# Interface variants of a nanobody against a Eubacteriales RNA-binding protein

The target was an RNA-binding protein from Eubacteriales: MALTSKQRAALRSAANTMDPVYQIGKGEIDDTLKQGIADCIAARELIKVKVLENSEYSAREAADILCEALDCECVQVIGRKFVLFKQKKKESAYTAVLAK

The starting nanobody, numbered sequentially along its chain, was: QVQLVETGGGLVQPGGSLRLSCTASGFTISSTAMRWVRQAPGKGLEWLSGIIGSNGYTTYADSVKGRFTISRDNAKNTLYLQMNSLQPDDTAVYFCAALRPGGYFPSRLSREGAYWGQGTQVTVSS

The two are predicted to dock like this:
């Protein structure tokens, strides 16, 4: 369901030191790219993505498309990077973070 | 002041078609993400489709893919849902929603961070 402002702030703090685990370059956000990001989210719950300078998408546009297509939350957009979150149903690493 | 008004609902026979309209005022629909969501009697909300960005990227729930088509007419500031091959299970109140500009991108069914219309009733029955 929807994250509270406090929960989003906690997730942004957790994401602050992360390196991007995925890069978006030239080309459309197609099914292959969506699946790659979905796999990253499923494995890690909280991921950072970088939109390369050669992309036709801004970070905001890419984040919006992926959130709608994959039913995840975007908790931050800064520059050419954005942070996505989707909590696992079981054994989430973020249970304590979201409780605070 | 933002308003979303859905129209085009009604009674239709199984196998029939309807086109729903959602006319927006107070903002330009091409500048924000828009969604169709429905609520069947006694059920929770079900996300159906979204249209995102200036290029109009579309995505659909598996339950309606191939039968429903989201589109928009930017000149009329109107979002559409073309519904074909309707069945009794499609009976519901249908809502359009628009994400608030500049906000975070909420989950598909969140009322927070989005404006919602009042809904239009679709009934599929013999």
């Amino acid at each position: 369901m929807a994250l509270t402002s406090k929960q989003r702030a906690a997730l942004r703090s957790a994401a602050n030191t992360m390196d991007p685990v995925y890069q978006i370059g030239k080309g459309e956000i197609d099914d292959t790219l969506k699946q790659g990001i979905a796999d990253c989210i499923a494995a890690r719950e909280l991921i950072k993505v970088k939109v390369l300078e050669n992309s036709e998408y801004s970070a905001r546009e890419a984040a919006d498309i992926l959130c709608e297509a994959l039913d995840c939350e975007c908790v931050q957009v800064i520059g050419r990077k954005f942070v996505l979150f989707k909590q696992k149903k079981k054994e989430s690493a973020y249970t304590a973070v979201l409780a605070k | 002041q933002v308003q979303l008004v859905e129209t085009g609902g009604g009674l239709v026979q199984p196998g029939g078609s309807l086109r729903l309209s959602c006319t927006a005022s107070g903002f330009t629909i091409s500048s924000t993400a828009m969604r169709w969501v429905r609520q069947a009697p006694g059920k929770g909300l079900e996300w159906l489709s979204g249209i995102i960005g200036s290029n109009g990227y579309t995505t659909y729930a598996d339950s309606v893919k191939g039968r429903f088509t989201i589109s928009r007419d930017n000149a009329k500031n109107t979002l559409y849902l073309q519904m074909n091959s309707l069945q009794p299970d499609d009976t519901a109140v249908y809502f359009c929603a628009a994400l608030r500009p500049g906000g975070y991108f909420p989950s598909r069914l969140s009322r927070e961070g989005a404006y919602w219309g009042q809904g239009t009733q679709v009934t599929v029955s013999s």

All structures and binding effects reported here, however plausible, were computed rather than measured.

## CDR1 and CDR2 beside target Asp64 and Glu61

The first swap, A33N, replaced a binder alanine in CDR1 that had no persistent contact with the target. Applied to the starting design, it was predicted to favor binding, and this variant became the incumbent. Asn33 formed a hydrogen bond with Asp64 on a target helix, probably because its amide offered the carboxylate a donor that a methyl group could not. Elsewhere, binder Ser54 and Tyr57 gained hydrogen bonds to target Glu61 and the Ile29 backbone, respectively, while some packing on target Glu68 was lost.

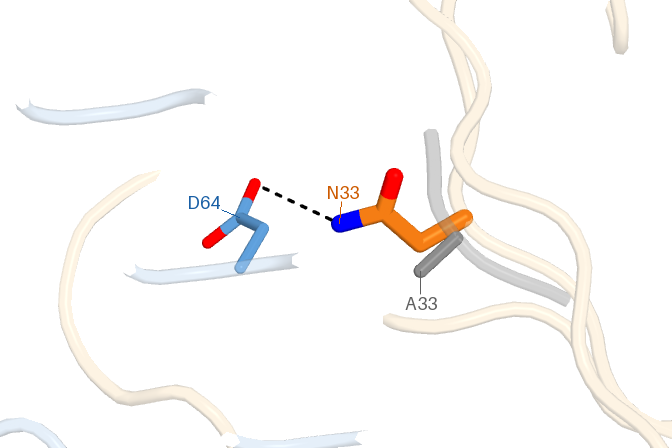
The A33N swap beside target Asp64, with the old side chain in gray, the new one in orange and the target in blue. The close-ups each come from a single predicted structure, whose polar contacts are dashed; the text counts only contacts that most of the models share.

N55R/P106G altered two lightly engaged binder residues: Asn55 in CDR2 had grazed target Tyr57, Glu61 and Ile65, and Pro106 in CDR3 had brushed target Glu73. After these swaps the predicted affinity was higher, and both were carried forward. Arg55 formed a salt bridge with target Glu61, lay against target Tyr57 and hydrogen-bonded to the backbone of target Glu56, whereas Gly106 remained peripheral. A long cationic side chain plausibly suited this acidic patch, although its effect was not separated from that of the glycine.

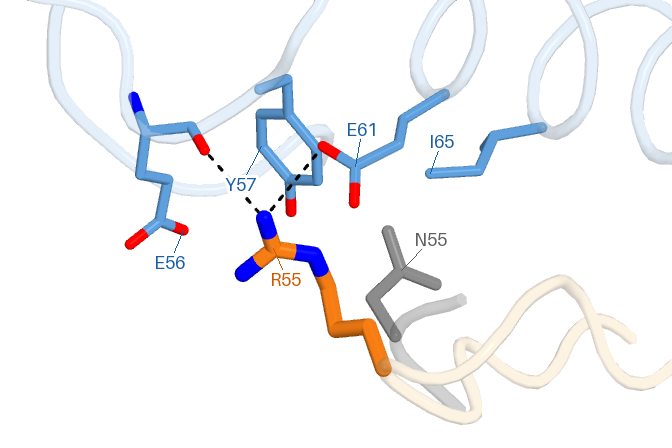
The N55R swap among target Glu56, Tyr57, Glu61 and Ile65.

## CDR3 at the helix end and CDR2 along its flank

S107R replaced a binder serine whose backbone had hydrogen-bonded to Glu73 on a target strand. Carrying this swap, the binder was greatly impaired in predicted binding relative to the incumbent. The pose shifted, and Arg107 took over the hydrogen bonds to the target Glu68 and Ala69 backbone, along with the packing against Asp71, that binder Arg108 had supplied. The new arginine thus appeared to displace its neighbor instead of adding an anchor.

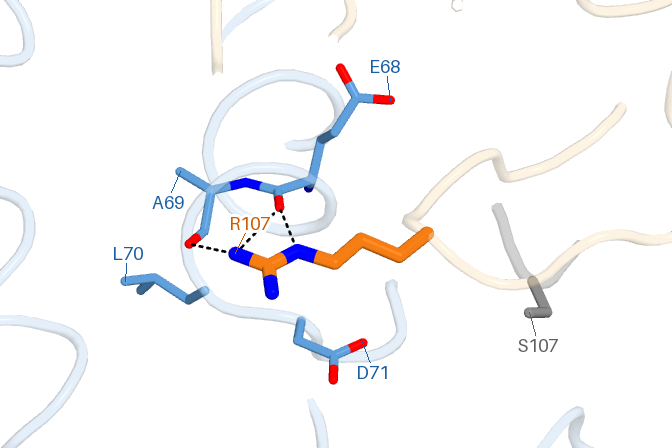
The S107R swap near target Glu68, Ala69, Leu70 and Asp71, with the earlier binder superposed on the variant's pose.

Y57W/S107Y changed the same serine together with binder Tyr57, which had rested against target Ile29 and Ile65 and hydrogen-bonded to Lys34 and the Ile29 backbone. The modelled interaction lost much of its strength against the incumbent. Trp57 retained only the packing on Ile65, and Tyr107 exchanged the Glu73 bond for contact with target Met1 and Asp71. Removal of the hydroxyl at binder position 57 may have contributed, but so may the added bulk at 107.

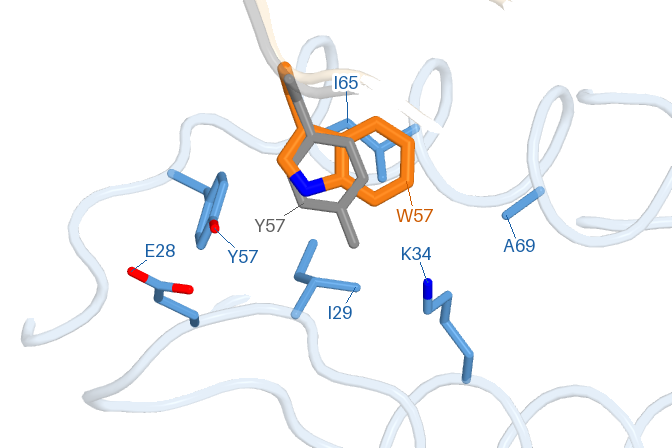
The Y57W swap with target residues including Ile29, Lys34, Tyr57 and Ile65.

R108G removed the side chain of binder Arg108. This residue had hydrogen-bonded to the backbone of target Glu68 and Ala69 and held target Asp71 through packing, a salt bridge and a main-chain hydrogen bond. Applied to the incumbent, the swap was computed to disfavor binding strongly. No reliable pose emerged, so new contacts could not be assigned. Carbonyls at the C-terminal end of a helix lack their usual hydrogen-bond partners, and the arginine had probably anchored the binder by capping them.

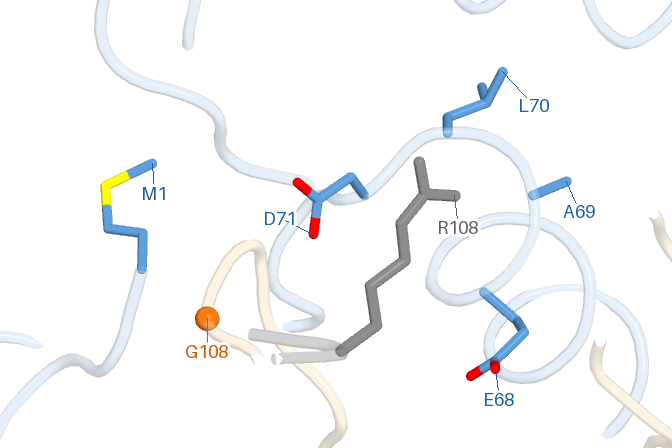
The R108G swap, superposed on the incumbent's pose, near target Met1, Glu68, Ala69 and Asp71.

I52L/R108V paired another replacement of that arginine with a swap at binder Ile52, which had lain against target Asp64, Ile65 and Glu68. After these changes the expected affinity was far lower, and the binder could not be placed with confidence. A valine side chain cannot donate hydrogen bonds, so loss of the helix cap was a likely cause, although the leucine may have added to the cost.

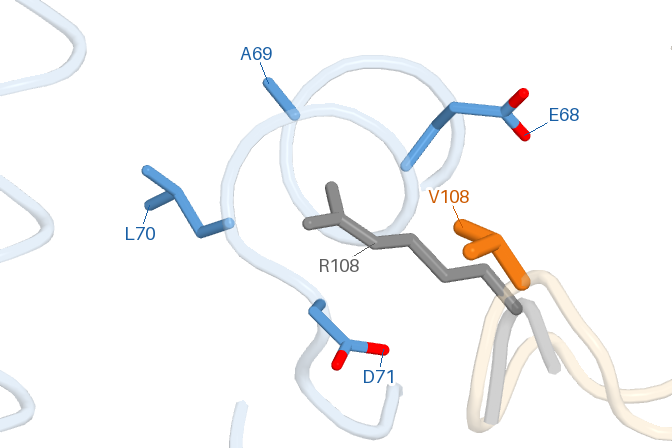
The R108V swap beside target Glu68, Ala69, Leu70 and Asp71.

R108K kept the positive charge of the binder residue that had engaged target Glu68, Ala69 and Asp71. With lysine there, the binder was predicted to be severely impaired relative to the incumbent. Lys108 still met Glu68 and Asp71 and bonded to the Glu68 backbone, but it lacked the bond to Ala69 and the polar contacts with Asp71. Charge alone therefore seemed insufficient, presumably because a guanidinium group can span several acceptors that a single amine cannot.

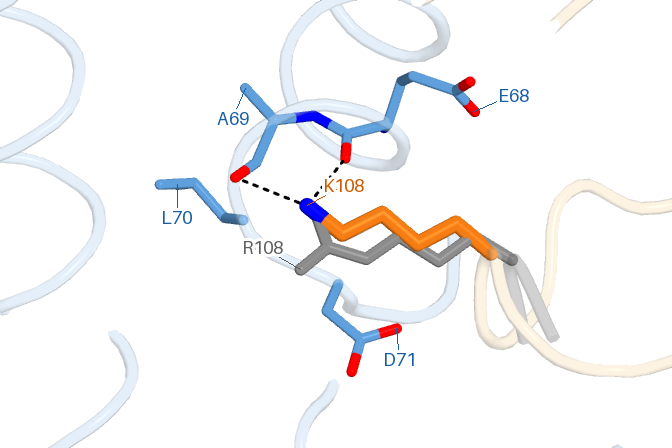
The R108K swap beside target Glu68, Ala69, Leu70 and Asp71.

G106Y put an aromatic ring in place of binder Gly106, which had only skimmed target Arg8 and Glu73. The computed interaction kept roughly the strength of the incumbent, and the swap was not retained. Tyr106 reached target Ala2, while binder Tyr104 lost its contact with target Cys74. The position apparently had room for a large residue, with the gain and loss perhaps offsetting each other.

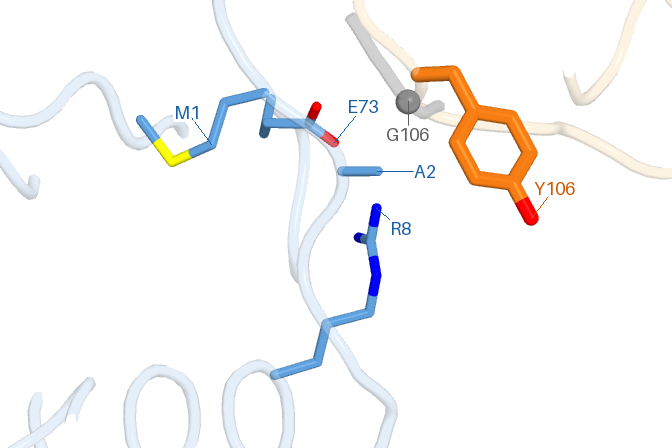
The G106Y swap among target Met1, Ala2, Arg8 and Glu73.

## Target Glu68 and the surrounding surface

G50L added a side chain to binder Gly50 in CDR2, which had made only glancing contact with target Glu68. Introduced into the incumbent, it strongly disfavored predicted binding. Leu50 pressed against Glu68 and binder Arg108 gained a salt bridge to it, but binder Ile52 lost its own contact there. The salt bridge from binder Arg55 to target Glu61 also disappeared, as did the bond from binder Tyr57 to target Ile29. The glycine had probably left space that CDR2 needed to seat against the helix.

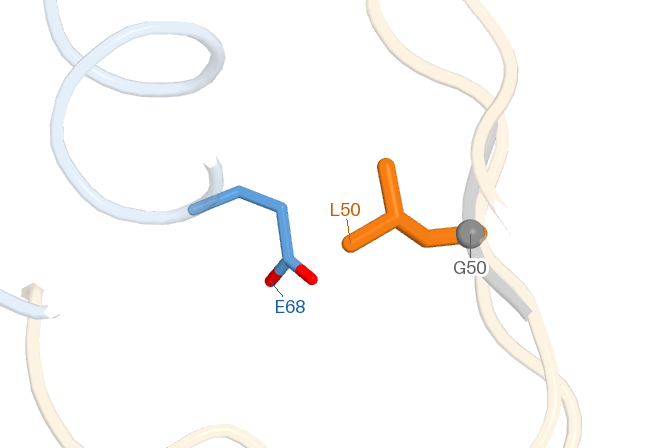
The G50L swap at target Glu68, with the earlier binder superposed on the variant's pose.

R35N/I52N replaced binder Arg35, a packing and salt-bridge partner of target Glu68, and binder Ile52, which had covered target Asp64, Ile65 and Glu68. The computed affinity after these swaps was much lower, and no trustworthy pose was obtained. Short, neutral amides would be unlikely to reproduce either the ion pair or the nonpolar packing, but this variant could not apportion the loss.

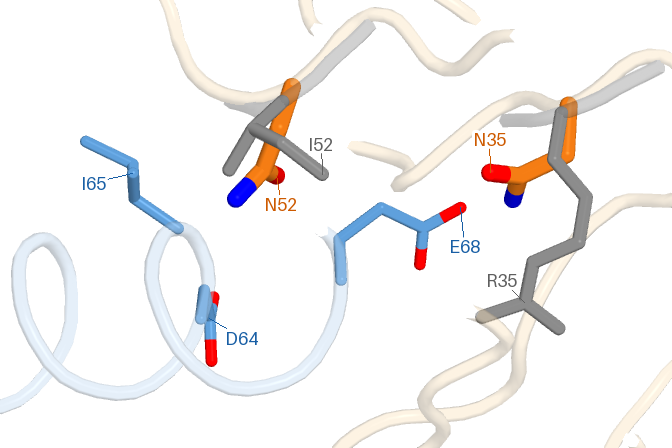
The R35N/I52N swaps, superposed on the incumbent's pose, near target Asp64, Ile65 and Glu68.

R108N/S110R removed the binder arginine facing target Glu68, Ala69 and Asp71 and installed one at Ser110, which had made no lasting contact. Carrying both swaps, the binder fell far below the incumbent in modelled binding. Asn108 lay against target Met1 and Ala2 and hydrogen-bonded to Glu73, whereas Arg110 scarcely reached Ala2. Net charge was preserved, which suggested that the exact placement of the arginine was what counted.

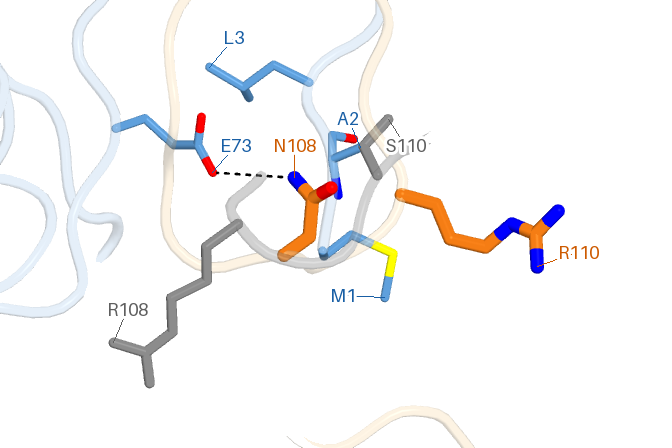
The R108N/S110R swaps near target Met1, Ala2, Leu3 and Glu73, with the earlier binder superposed on the variant's pose.

Y57D/S107H changed binder Tyr57, the partner of target Ile29, Lys34 and Ile65, and binder Ser107, whose backbone had bonded to target Glu73. The predicted interaction lost strength against the incumbent. Asp57 hydrogen-bonded to target Tyr57 and kept contact with Ile65 but no longer held Ile29 or Lys34, and binder Arg55 lost its salt bridge to target Glu61. His107 formed hydrogen bonds with target Met1, Ala2 and Glu73. An aspartate may have been poorly suited to so acidic a surface, though neither swap was tested alone.

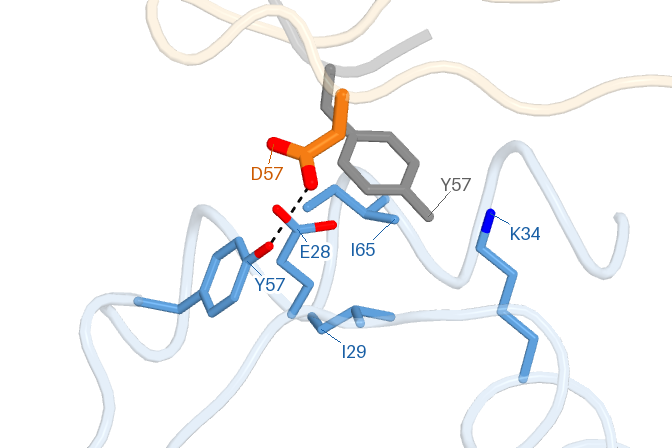
The Y57D swap among target Glu28, Ile29, Lys34, Tyr57 and Ile65.

I52N by itself exchanged the binder isoleucine over target Asp64, Ile65 and Glu68 for a polar residue. Applied to the incumbent, it was expected to disfavor binding by a wide margin. Asn52 touched only Ile65, binder Trp47 lost its packing on Glu68, and the hydrogen bond from binder Asn33 moved from the Asp64 side chain to its backbone. Nonpolar bulk at position 52 thus appeared to support both its own contacts and those of its neighbors.

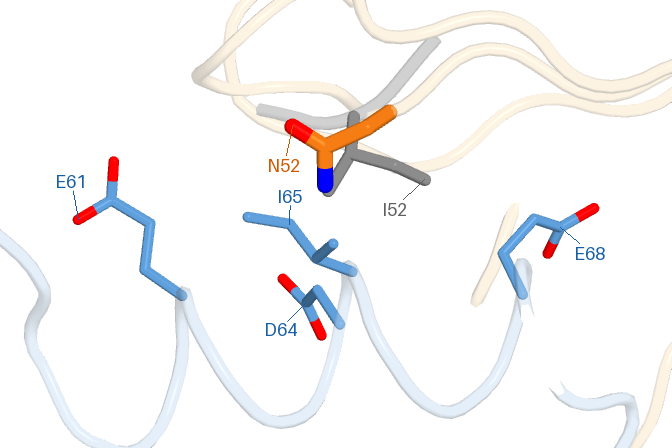
The I52N swap beside target Glu61, Asp64, Ile65 and Glu68.

## The CDR3 edge near target Arg8 and the CDR2 face

L99P/F105R altered binder Leu99, which had no stable contact with the target, and binder Phe105, which had lightly touched target Arg8, Cys67 and Glu73. After these swaps the predicted affinity was higher, and the variant became the incumbent. The contacts did not explain this result. Pro99 still made no steady contact, Arg105 lay near the like charge of target Arg8, and binder Tyr104 lost its packing on target Cys74. Proline may have restrained CDR3, or the added charge may have complemented the broadly acidic site, but neither effect was isolated.

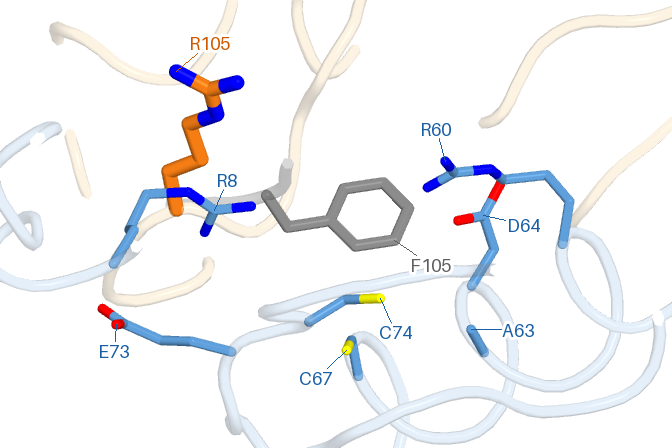
The F105R swap with target residues including Arg8, Asp64, Cys67 and Glu73.

Y57L/G106V replaced binder Tyr57, still engaged with target Ile29, Lys34 and Ile65, and binder Gly106, whose backbone now bonded to target Glu73. The modelled interaction was weaker than that of the new incumbent. Those contacts gave way to packing of Leu57 against target Tyr57 and of Val106 against target Ala2. Although binder Thr59 picked up a hydrogen bond to Lys34, it probably could not compensate for the polar contacts lost at the two sites.

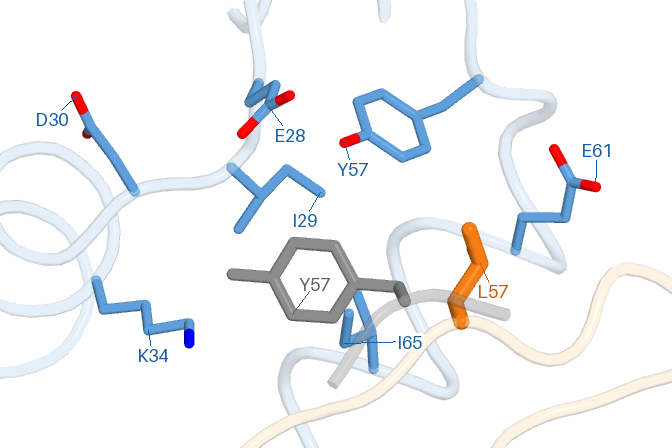
The Y57L swap with target residues including Ile29, Lys34, Tyr57 and Ile65.

I52L/R105F exchanged binder Ile52, seated on target Asp64, Ile65 and Glu68, for its isomer and returned binder Arg105, near target Arg8, to phenylalanine. With this pair, the binder was greatly impaired in computed binding relative to the incumbent. Leu52 no longer reached Asp64, and Phe105 merely grazed Glu68. Binder Arg35 also lost its packing on Glu68, and binder Gly106 its bond to target Glu73. The β-branched shape of isoleucine may have fitted the helix better, but the simultaneous loss of charge at 105 left the cause uncertain.

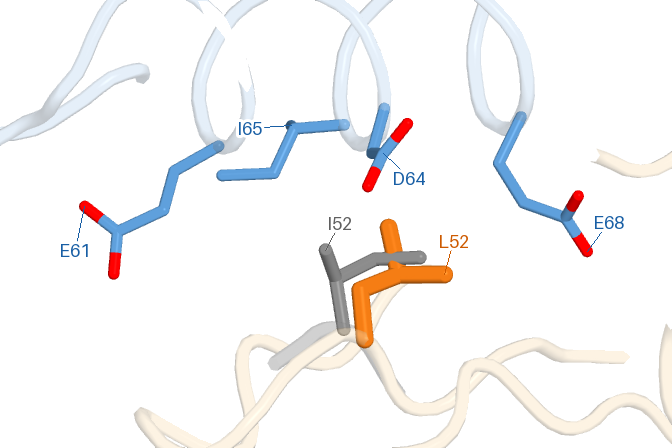
The I52L swap beside target Glu61, Asp64, Ile65 and Glu68.

R105K substituted another cation for the binder arginine lying close to target Arg8. Applied to the incumbent, it was predicted to be approximately binding-neutral and was not adopted. Lys105 rested against Arg8. Unlike position 108, this site seemed to have no particular need for a guanidinium group.

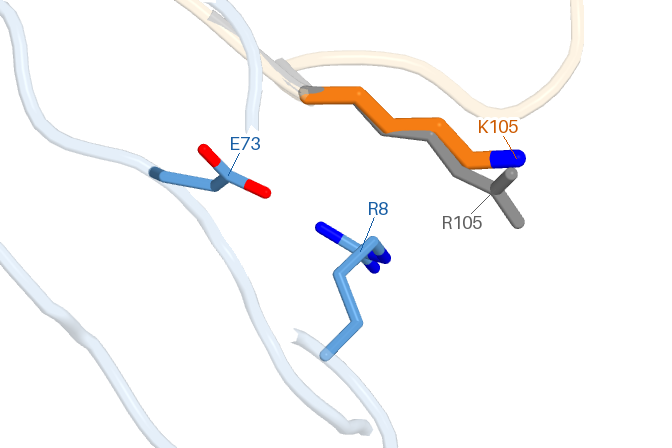
The R105K swap near target Arg8 and Glu73.

## The interface as a whole

The best design of the series carried A33N/N55R/L99P/F105R/P106G. It was predicted to bind far better than the starting nanobody, and its interface was modelled with confidence.

Its sequence was: QVQLVETGGGLVQPGGSLRLSCTASGFTISSTNMRWVRQAPGKGLEWLSGIIGSRGYTTYADSVKGRFTISRDNAKNTLYLQMNSLQPDDTAVYFCAAPRPGGYRGSRLSREGAYWGQGTQVTVSS

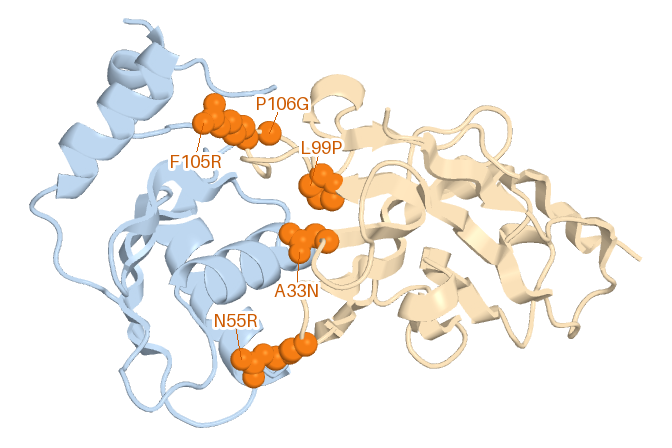
The final complex, with the target in pale blue, the binder in pale orange and the side chains that differ from the start as orange spheres.

The predictions favored a binder that gripped the acidic target helix spanning Glu61 to Leu70 along its side and at its end. The best-supported requirement was arginine at binder position 108, capping the backbone of target Glu68 and Ala69 beside Asp71, where even lysine was no substitute. Along the helix, the preferred arrangement had a nonpolar isoleucine at binder position 52 and a glycine leaving room at 50. Binder Arg35, Trp47 and Thr59 surrounded target Glu68, although none was varied alone.

Around this core, the predictions favored a hydrogen-bonding asparagine at binder position 33, facing target Asp64. On the less direct evidence of paired swaps, they also favored arginine at 55 for target Glu56 and Glu61, tyrosine at 57 for target Ile29, Lys34 and Ile65, and proline at 99 together with a cation at 105. The CDR3 edge allowed some latitude, accepting lysine at 105 or tyrosine at 106 with little predicted change.

The changes to avoid, by the same predictions, were removal or relocation of binder Arg108, a competing arginine at 107, bulk at 50 and a polar residue such as asparagine at 52. Every variant that enlarged binder Ser107 or replaced binder Tyr57 also ranked lower, and new contacts with the target's N-terminus never came with a predicted gain.